# Fitting a nanobody to a single-stranded DNA-binding protein

Polar and charged side chains on a protein's surface are already well served by water. A binder has to repay the cost of displacing that water with close packing, hydrogen bonds or paired charges, using loops that can adopt a matching shape. Here a nanobody faces that problem on the single-stranded DNA-binding protein of Negativicoccus succinicivorans.

Target sequence: MTNNYISLIGNLTKDPVLRKTMRGDSVTNFTIGVWRAKNKTDFINVSVWGNLAEYVSNNCRKGNQVMVCGSLHIDKGKDDKYYTQVQADFVGRSEWKREPDEVEEEAADYSKFKQEMDEDIPY

Starting nanobody: QVQLQESGGGLVQAGESLRLSCAASGGTFTDYDHGWFRQAPGKEREFVASILADDGKTYAMDFVKGRFTISRDNSKNTLYLQMNSLKPEDTAVYYCAAVLAEYSYLPFDLLAYWGQGTQVTVSS

Predicted starting complex, target first:
């Protein structure tokens, strides 16, 4: 059992970009939009490392829905501010969707969520 | 607050060499991993080569391996990139970067200090 575990389903706000660190590690950072309520989306920064970083950069694009699992990290930046991110050890292009209500209203809201993400998030 | 200033860029012909320098100030030079990145027009900034604070180990991307050599002079707080056998595809703005070695496993874009860049242009 781990003391720090997070699981999220959300949509990428931009195409992920594979980068190399100065220590030669592959890393991909990206942001997912996680729907909370009508007109309320949480934008969560995610980092992935190694072979998973290469997988995400090759297989995920803006708008794709993904499931990420990992741990929540808070790091102090060079500006002395704290930055929160999920360091993922699993990323899958999700076939999972929220179970639709017997009414299609949430499906419509999901479509608006993707539209808002595409328009509103700088990366 | 670390400050970095690149120099040594310019216009050269294919096959020639250049040596870039990066003067660092405002921190303890030996606490940082240092590296060179480059950005060609319309492309994302890409990693070129690095030298690590703790053991001096170097890394270089395959596209420059054997042609570019990174080094540093800790007494002068200066990072170097020796670029040999230059090709037109090496044309870019070259940036030096520094990150505290203890943070090099964290989100790089939030943690690195960058210079203003020096233009390298390689004509065919």
């Amino acid at each position: 059992m781990t003391n720090n575990y997070i699981s999220l389903i959300g949509n990428l706000t931009k195409d992920p970009v594979l980068r190399k660190t100065m220590r030669g590690d592959s890393v991909t950072n990206f942001t997912i939009g996680v729907w909370r309520a009508k007109n309320k989306t949480d934008f969560i920064n995610v980092s992935v490392w190694g072979n998973l970083a290469e997988y995400v950069s090759n297989n995920c694009r803006k708008g794709n829905q993904v499931m990420v699992c990992g741990s929540l990290h808070i790091d102090k930046g060079k500006d002395d501010k704290y930055y929160t991110q999920v360091q993922a050890d699993f990323v899958g292009r999700s076939e999972w969707k929220r179970e639709p209500d017997e009414v299609e209203e949430e499906a419509a809201d999901y479509s608006k969520f993707k539209q808002e993400m595409d328009e509103d998030i700088p990366y | 607050q670390v400050q970095l200033q690149e120099s040594g860029g310019g216009l050269v012909q294919a096959g020639e060499s250049l040596r870039l320098s990066c003067a660092a100030s405002g921190g303890t030079f030996t606490d940082y991993d240092h590296g060179w990145f480059r950005q060609a027009p319309g492309k994302e900034r890409e990693f070129v080569a690095s030298i690590l604070a703790d053991d001096g180990k170097t890394y270089a991307m395959d596209f420059v391996k054997g042609r570019f050599t990174i080094s540093r002079d800790n007494s002068k707080n200066t990072l170097y990139l020796q670029m040999n056998s230059l090709k037109p595809e090496d044309t870019a703005v070259y940036y030096c970067a520094a990150v505290l070695a203890e943070y090099s496993y964290l989100p790089f874009d939030l943690l690195a200090y960058w210079g203003q860049g020096t233009q390298v242009t390689v004509s065919s």

Nothing here was measured; all structures and effects on binding are a model's predictions. Numbering is sequential along each chain and follows no antibody scheme. Every edit is on the binder, and each variant is built from and compared with the reference, the best design so far.

## 1. Do D33Y, G35N, S50Q and L52V give the target a stronger partner than the reference?

No, a weaker one is predicted. These edits change CDR1 and CDR2, mostly adding bulk. Neither the start nor the variant has a reliable modelled placement on the target, so contacts cannot explain the loss.

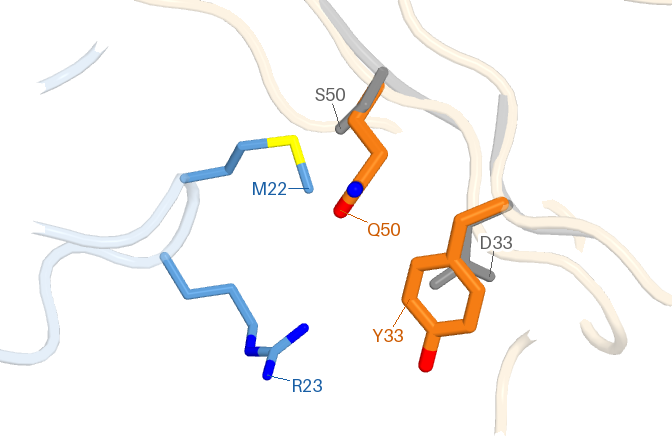
D33Y and S50Q with target Met22 and Arg23, the old binder laid onto the new pose; in close-ups, old side chains are gray, new ones orange and target residues blue. Each close-up shows one of several predicted models, with close polar atoms joined by dashes; only those that persist from model to model count as bonds in the text.

## 2. Can the L106W variant out-bind the reference?

No, it is predicted to tie. Tryptophan gives CDR3 a broad aromatic face, but the binding geometry remains uncertain. The start stays the reference.

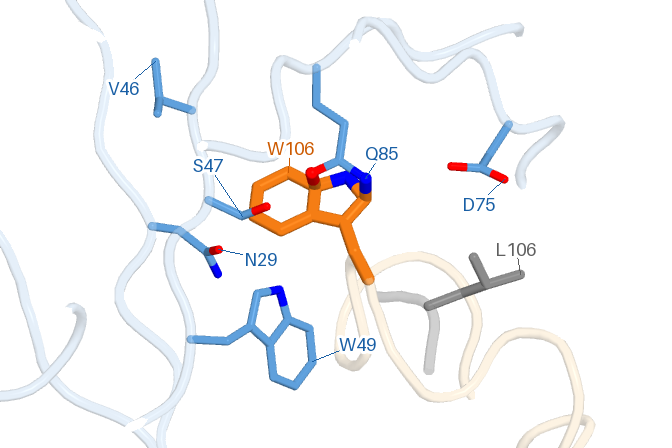
L106W with target residues including Asn29, Ser47, Asp75 and Gln85.

## 3. On a budget that covers only improved binders, does G35M with L106T qualify?

It doesn't; predicted binding goes down. CDR1 gains a long side chain and CDR3 a smaller, more polar one, with no dependable pose to show which matters.

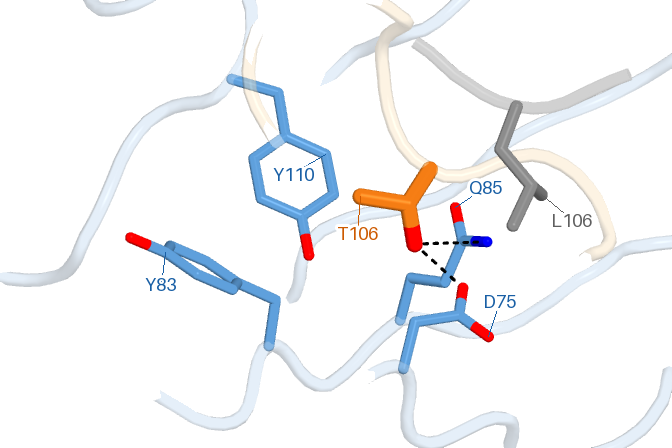
L106T with target Asp75, Tyr83 and Gln85, the old binder laid onto the new pose.

## 4. Do S50R, D54Q, Y59D and Y113K leave binding unchanged?

No, computed binding goes down. Charges are rearranged across CDR2 and CDR3, and two aromatic rings disappear. The placement is still too uncertain to suggest a cause.

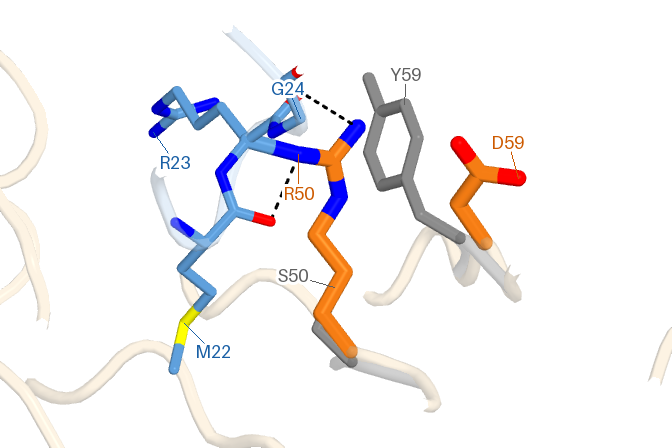
S50R and Y59D with target Met22, Arg23 and Gly24, the old binder laid onto the new pose.

## 5. If I introduce D33W, Y59D, S104W and L110F, does binding go down?

Yes, it is expected to drop. Three new aromatic side chains in CDR1 and CDR3, alongside an acid in CDR2, do not settle the nanobody on any site.

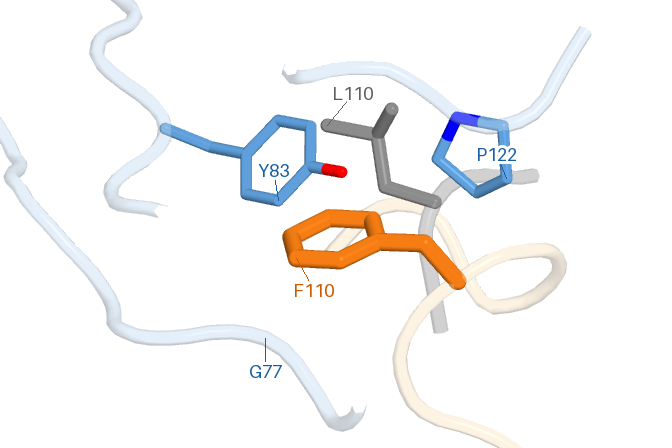
L110F with target Gly77, Tyr83 and Pro122.

## 6. Which direction does binding move with Y103M, S104T, L111Q and A112R?

Nowhere; the prediction stays about flat. All four edits lie in CDR3, and without a trustworthy pose it is unclear whether they are neutral or cancel out.

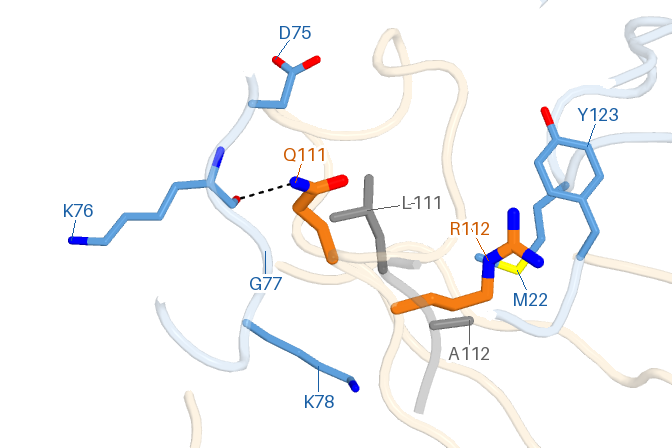
L111Q and A112R with target residues including Asp75, Lys76, Gly77 and Lys78.

## 7. Do S50Y, V99S, Y105E and A112E make a stronger partner for the target?

No, a weaker one in the model. CDR2 gains a ring, while CDR3 trades hydrophobic surface for polar and acidic groups. Again there are no reliable contacts to interpret.

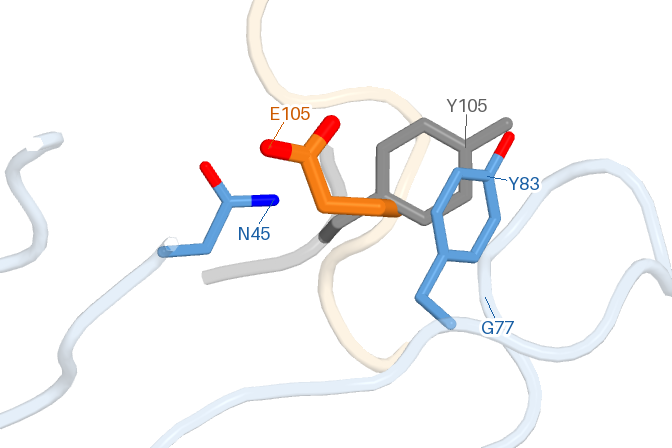
Y105E with target Asn45, Gly77 and Tyr83, the old binder laid onto the new pose.

## 8. Can the L111G variant out-bind the reference?

Yes, it is predicted to, and it becomes the reference. A credible pose now appears, although Gly111 itself only grazes target Lys78. Glycine has no side chain and allows backbone angles that leucine resists, so the gain probably comes from letting CDR3 fit against the target.

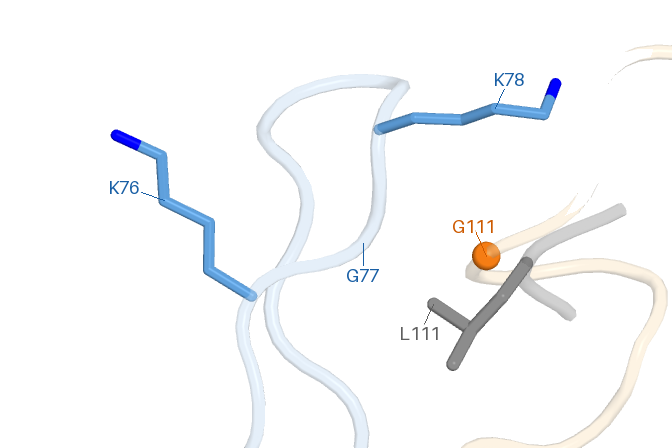
L111G with target Lys76, Gly77 and Lys78.

## 9. If only improvements are worth making, does the set G35S, D54E, S104R and Y113N qualify?

It doesn't; predicted binding falls sharply. In the reference, binder Ser104 rests against target Arg23 and binder Tyr113 against target Lys78, while binder Gly35 and Asp54 brush target Met22 and Arg23, respectively. The variant loses that pose. Placing arginine beside arginine and removing a ring from the lysine are plausible causes, but neither is tested alone.

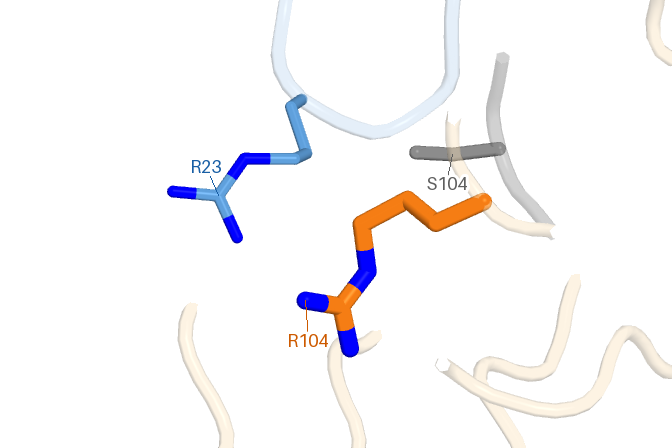
S104R with target Arg23.

## 10. Does Y59F leave binding unchanged?

Yes, essentially unchanged in the model. The CDR2 ring shifts its packing from target Gly24 to Arg23, and the tyrosine hydroxyl seems dispensable. The reference keeps Tyr59.

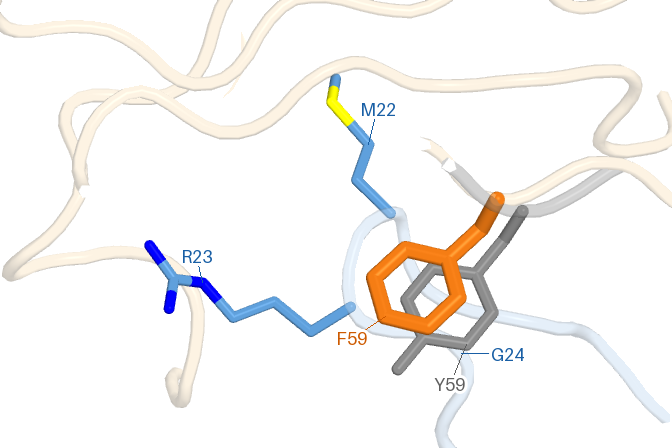
Y59F with target Met22, Arg23 and Gly24.

## 11. If I introduce D33L, Y59D, A98F and A101Y, does binding go down?

Yes, the predicted drop is large, and the pose is no longer reliable. The edits remove the salt bridge from binder Asp33 to target Arg23 and the ring against target Gly24. They also enlarge two CDR3 alanines that just reach target Met22 and Arg23. Lost charge pairing and crowding could both contribute.

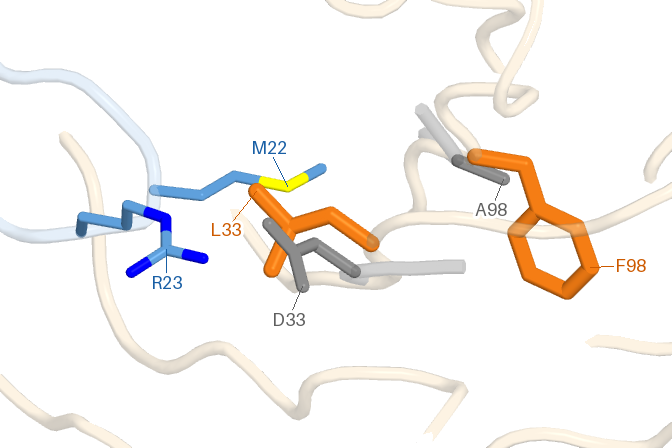
D33L and A98F with target Met22 and Arg23.

## 12. Which direction does binding move with P107D, F108L and Y113W?

Upward, by the prediction, and all three CDR3 edits are carried forward. Binder Pro107 lightly touches target Asn29 and Gln85, whereas Asp107 lightly touches target Arg19 and Asn29. Binder position 108 trades packing on target Thr21 for a glancing contact with Lys20. Binder Trp113 keeps the packing on target Lys78.

A wider ring along the lysine or an acid near the arginine may help, but these modest contact changes do not single out a cause.

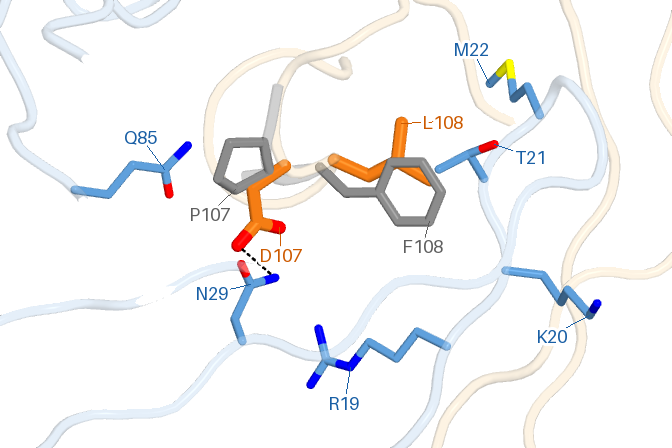
P107D and F108L with target residues including Arg19, Lys20, Thr21 and Asn29.

## 13. Do D33W, L106I and L108F give the target a stronger partner?

No, a far weaker one is predicted, with no dependable pose. The edits remove the salt bridge to target Arg23, reshape the side chain lying on target Asp75 and restore a ring near target Lys20. Every variant replacing binder Asp33 has fared worse, which suggests its charge matters, though other edits always accompany it.

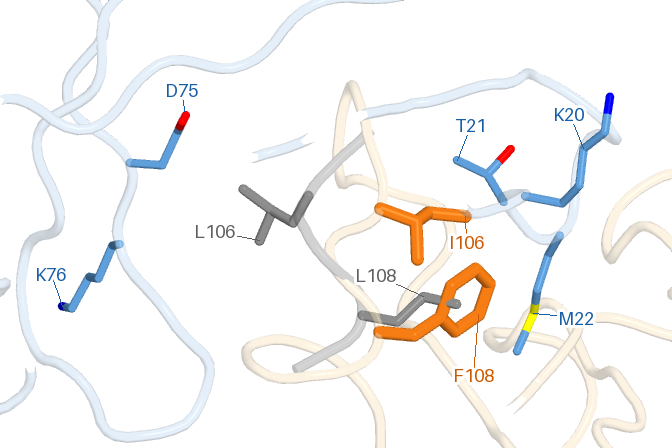
L106I and L108F with target Lys20, Thr21 and Asp75, the variant laid onto the earlier design's pose.

## 14. Can a variant with H34I, Y59F, V99H and L106W out-bind the reference?

Yes, in the model it can, and it becomes the reference. Binder Leu106 packs only on target Asp75. Trp106 spreads over target Asn29, Asn45, Ser47, Asp75 and Gln85, and its backbone hydrogen-bonds to Asn29. Binder positions 34 and 99 keep their contacts with target Met22, as does position 59 with target Arg23. Elsewhere, binder Ser104 and Tyr105 gain packing on target Asp75 and Thr21, respectively, and binder Asp109 gains a backbone hydrogen bond with target Lys78.

A flat indole suits a broad patch of short polar side chains, so tryptophan is a likely contributor. Yet L106W alone only tied in the starting design, so any benefit probably depends on the surrounding edits.

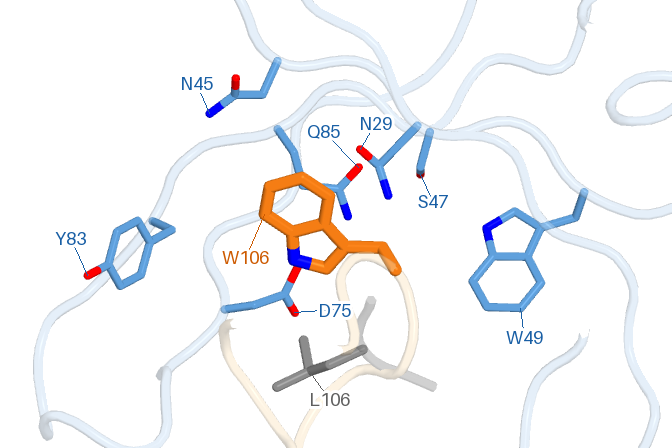
L106W with target Asn29, Asn45, Ser47, Asp75 and Gln85, the old binder laid onto the new pose.

## 15. With funds only for better binders, does D31N with L100P qualify?

It qualifies; computed binding goes up, and both edits are kept. Neither position has a lasting target contact before or after. Elsewhere, binder Trp106 gains packing on target Tyr83, while binder Tyr103 loses its packing on target Lys78. The effect appears indirect: proline may stiffen CDR3, though the charge removed from CDR1 could also matter.

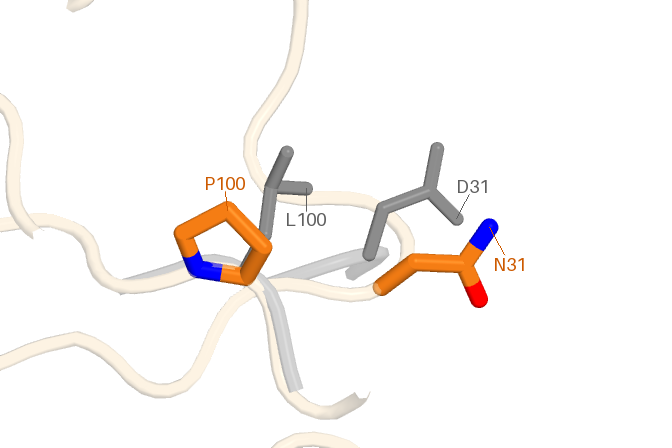
D31N and L100P, with no target residue close enough to be drawn.

## 16. Do L52R, A101R and Y103R leave binding unchanged?

No, predicted binding goes down steeply. Binder Leu52 packs on target Arg23, and its replacement brings a like charge close to that residue. Binder position 101 still only skims the same arginine. Binder Tyr103 packs on target Lys76 and Gly77 and hydrogen-bonds to Asp80, but Arg103 keeps only the Lys76 contact.

Repulsion and the lost tyrosine contacts probably outweigh the new packing of binder Phe59 on target Gly24 and binder Ala97 on target Met22.

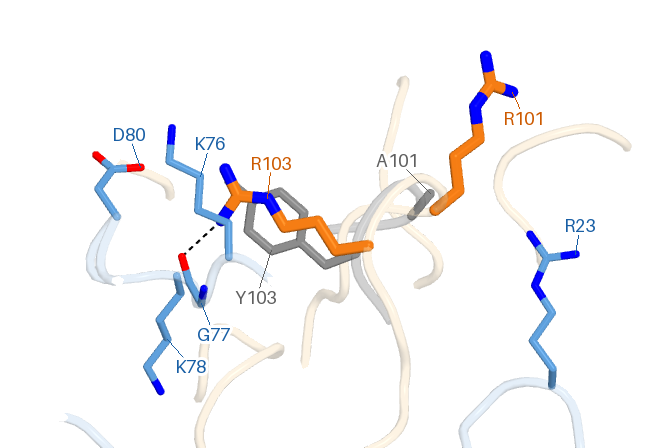
Y103R and A101R with target Arg23, Lys76, Gly77 and Asp80.

## 17. If I introduce G35F, does binding go down?

Yes, it is expected to drop heavily, and the pose becomes unreliable. Binder Gly35 sits at the edge of contact with target Met22, so a phenyl ring may fill space that the methionine needs or disturb the nanobody's own packing. Asparagine, methionine and serine here also appear only in losing variants, although with other edits.

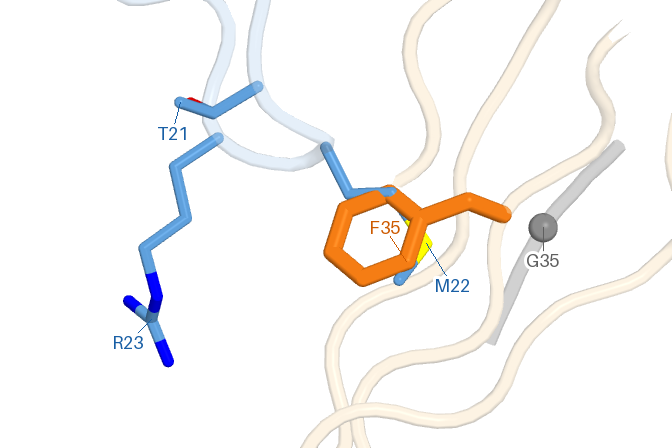
G35F with target Thr21, Met22 and Arg23, the variant laid onto the earlier design's pose.

## What does this target want from a binder?

The best design is variant 15, which carries D31N, H34I, Y59F, V99H, L100P, L106W, P107D, F108L, L111G and Y113W. It is predicted to bind far better than the start, with moderate confidence in the modelled interface.

Final nanobody: QVQLQESGGGLVQAGESLRLSCAASGGTFTNYDIGWFRQAPGKEREFVASILADDGKTFAMDFVKGRFTISRDNSKNTLYLQMNSLKPEDTAVYYCAAHPAEYSYWDLDLGAWWGQGTQVTVSS

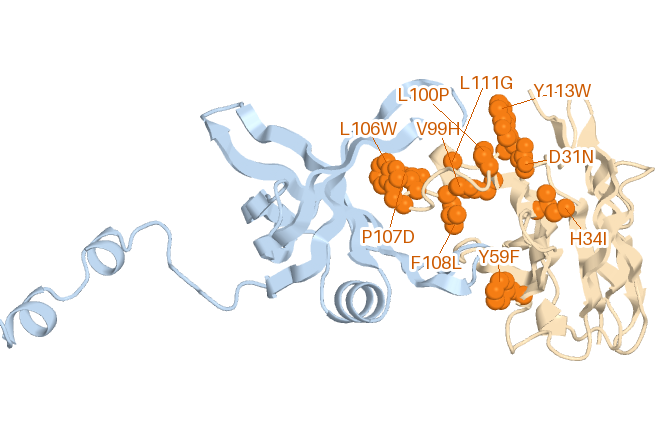
The final complex, with the target pale blue, the binder pale orange and side chains that differ from the start as orange spheres.

The predictions favor a mostly hydrophobic and aromatic cradle for target Met22, formed by binder Phe37, Phe47, His99 and Tyr105, with binder Ser50 hydrogen-bonding to the methionine's backbone. For target Arg23, they favor an acid at binder position 33, with leucine at 52 and an aromatic ring at 59 for packing.

In CDR3, they favor tryptophan at 106 across the target's strands and tyrosine at 103 reaching target Asp80. Target Lys78 is held by backbone hydrogen bonds involving binder positions 109, 110 and 112, and by packing from binder Trp113. Glycine at binder position 111 is the one gain shown in isolation.

The predictions argue most directly against bulk at binder position 35. With less certainty, because those edits come in groups, they also disfavor losing binder Asp33, removing the rings at 103 and 113, and placing positive charge beside target Arg23.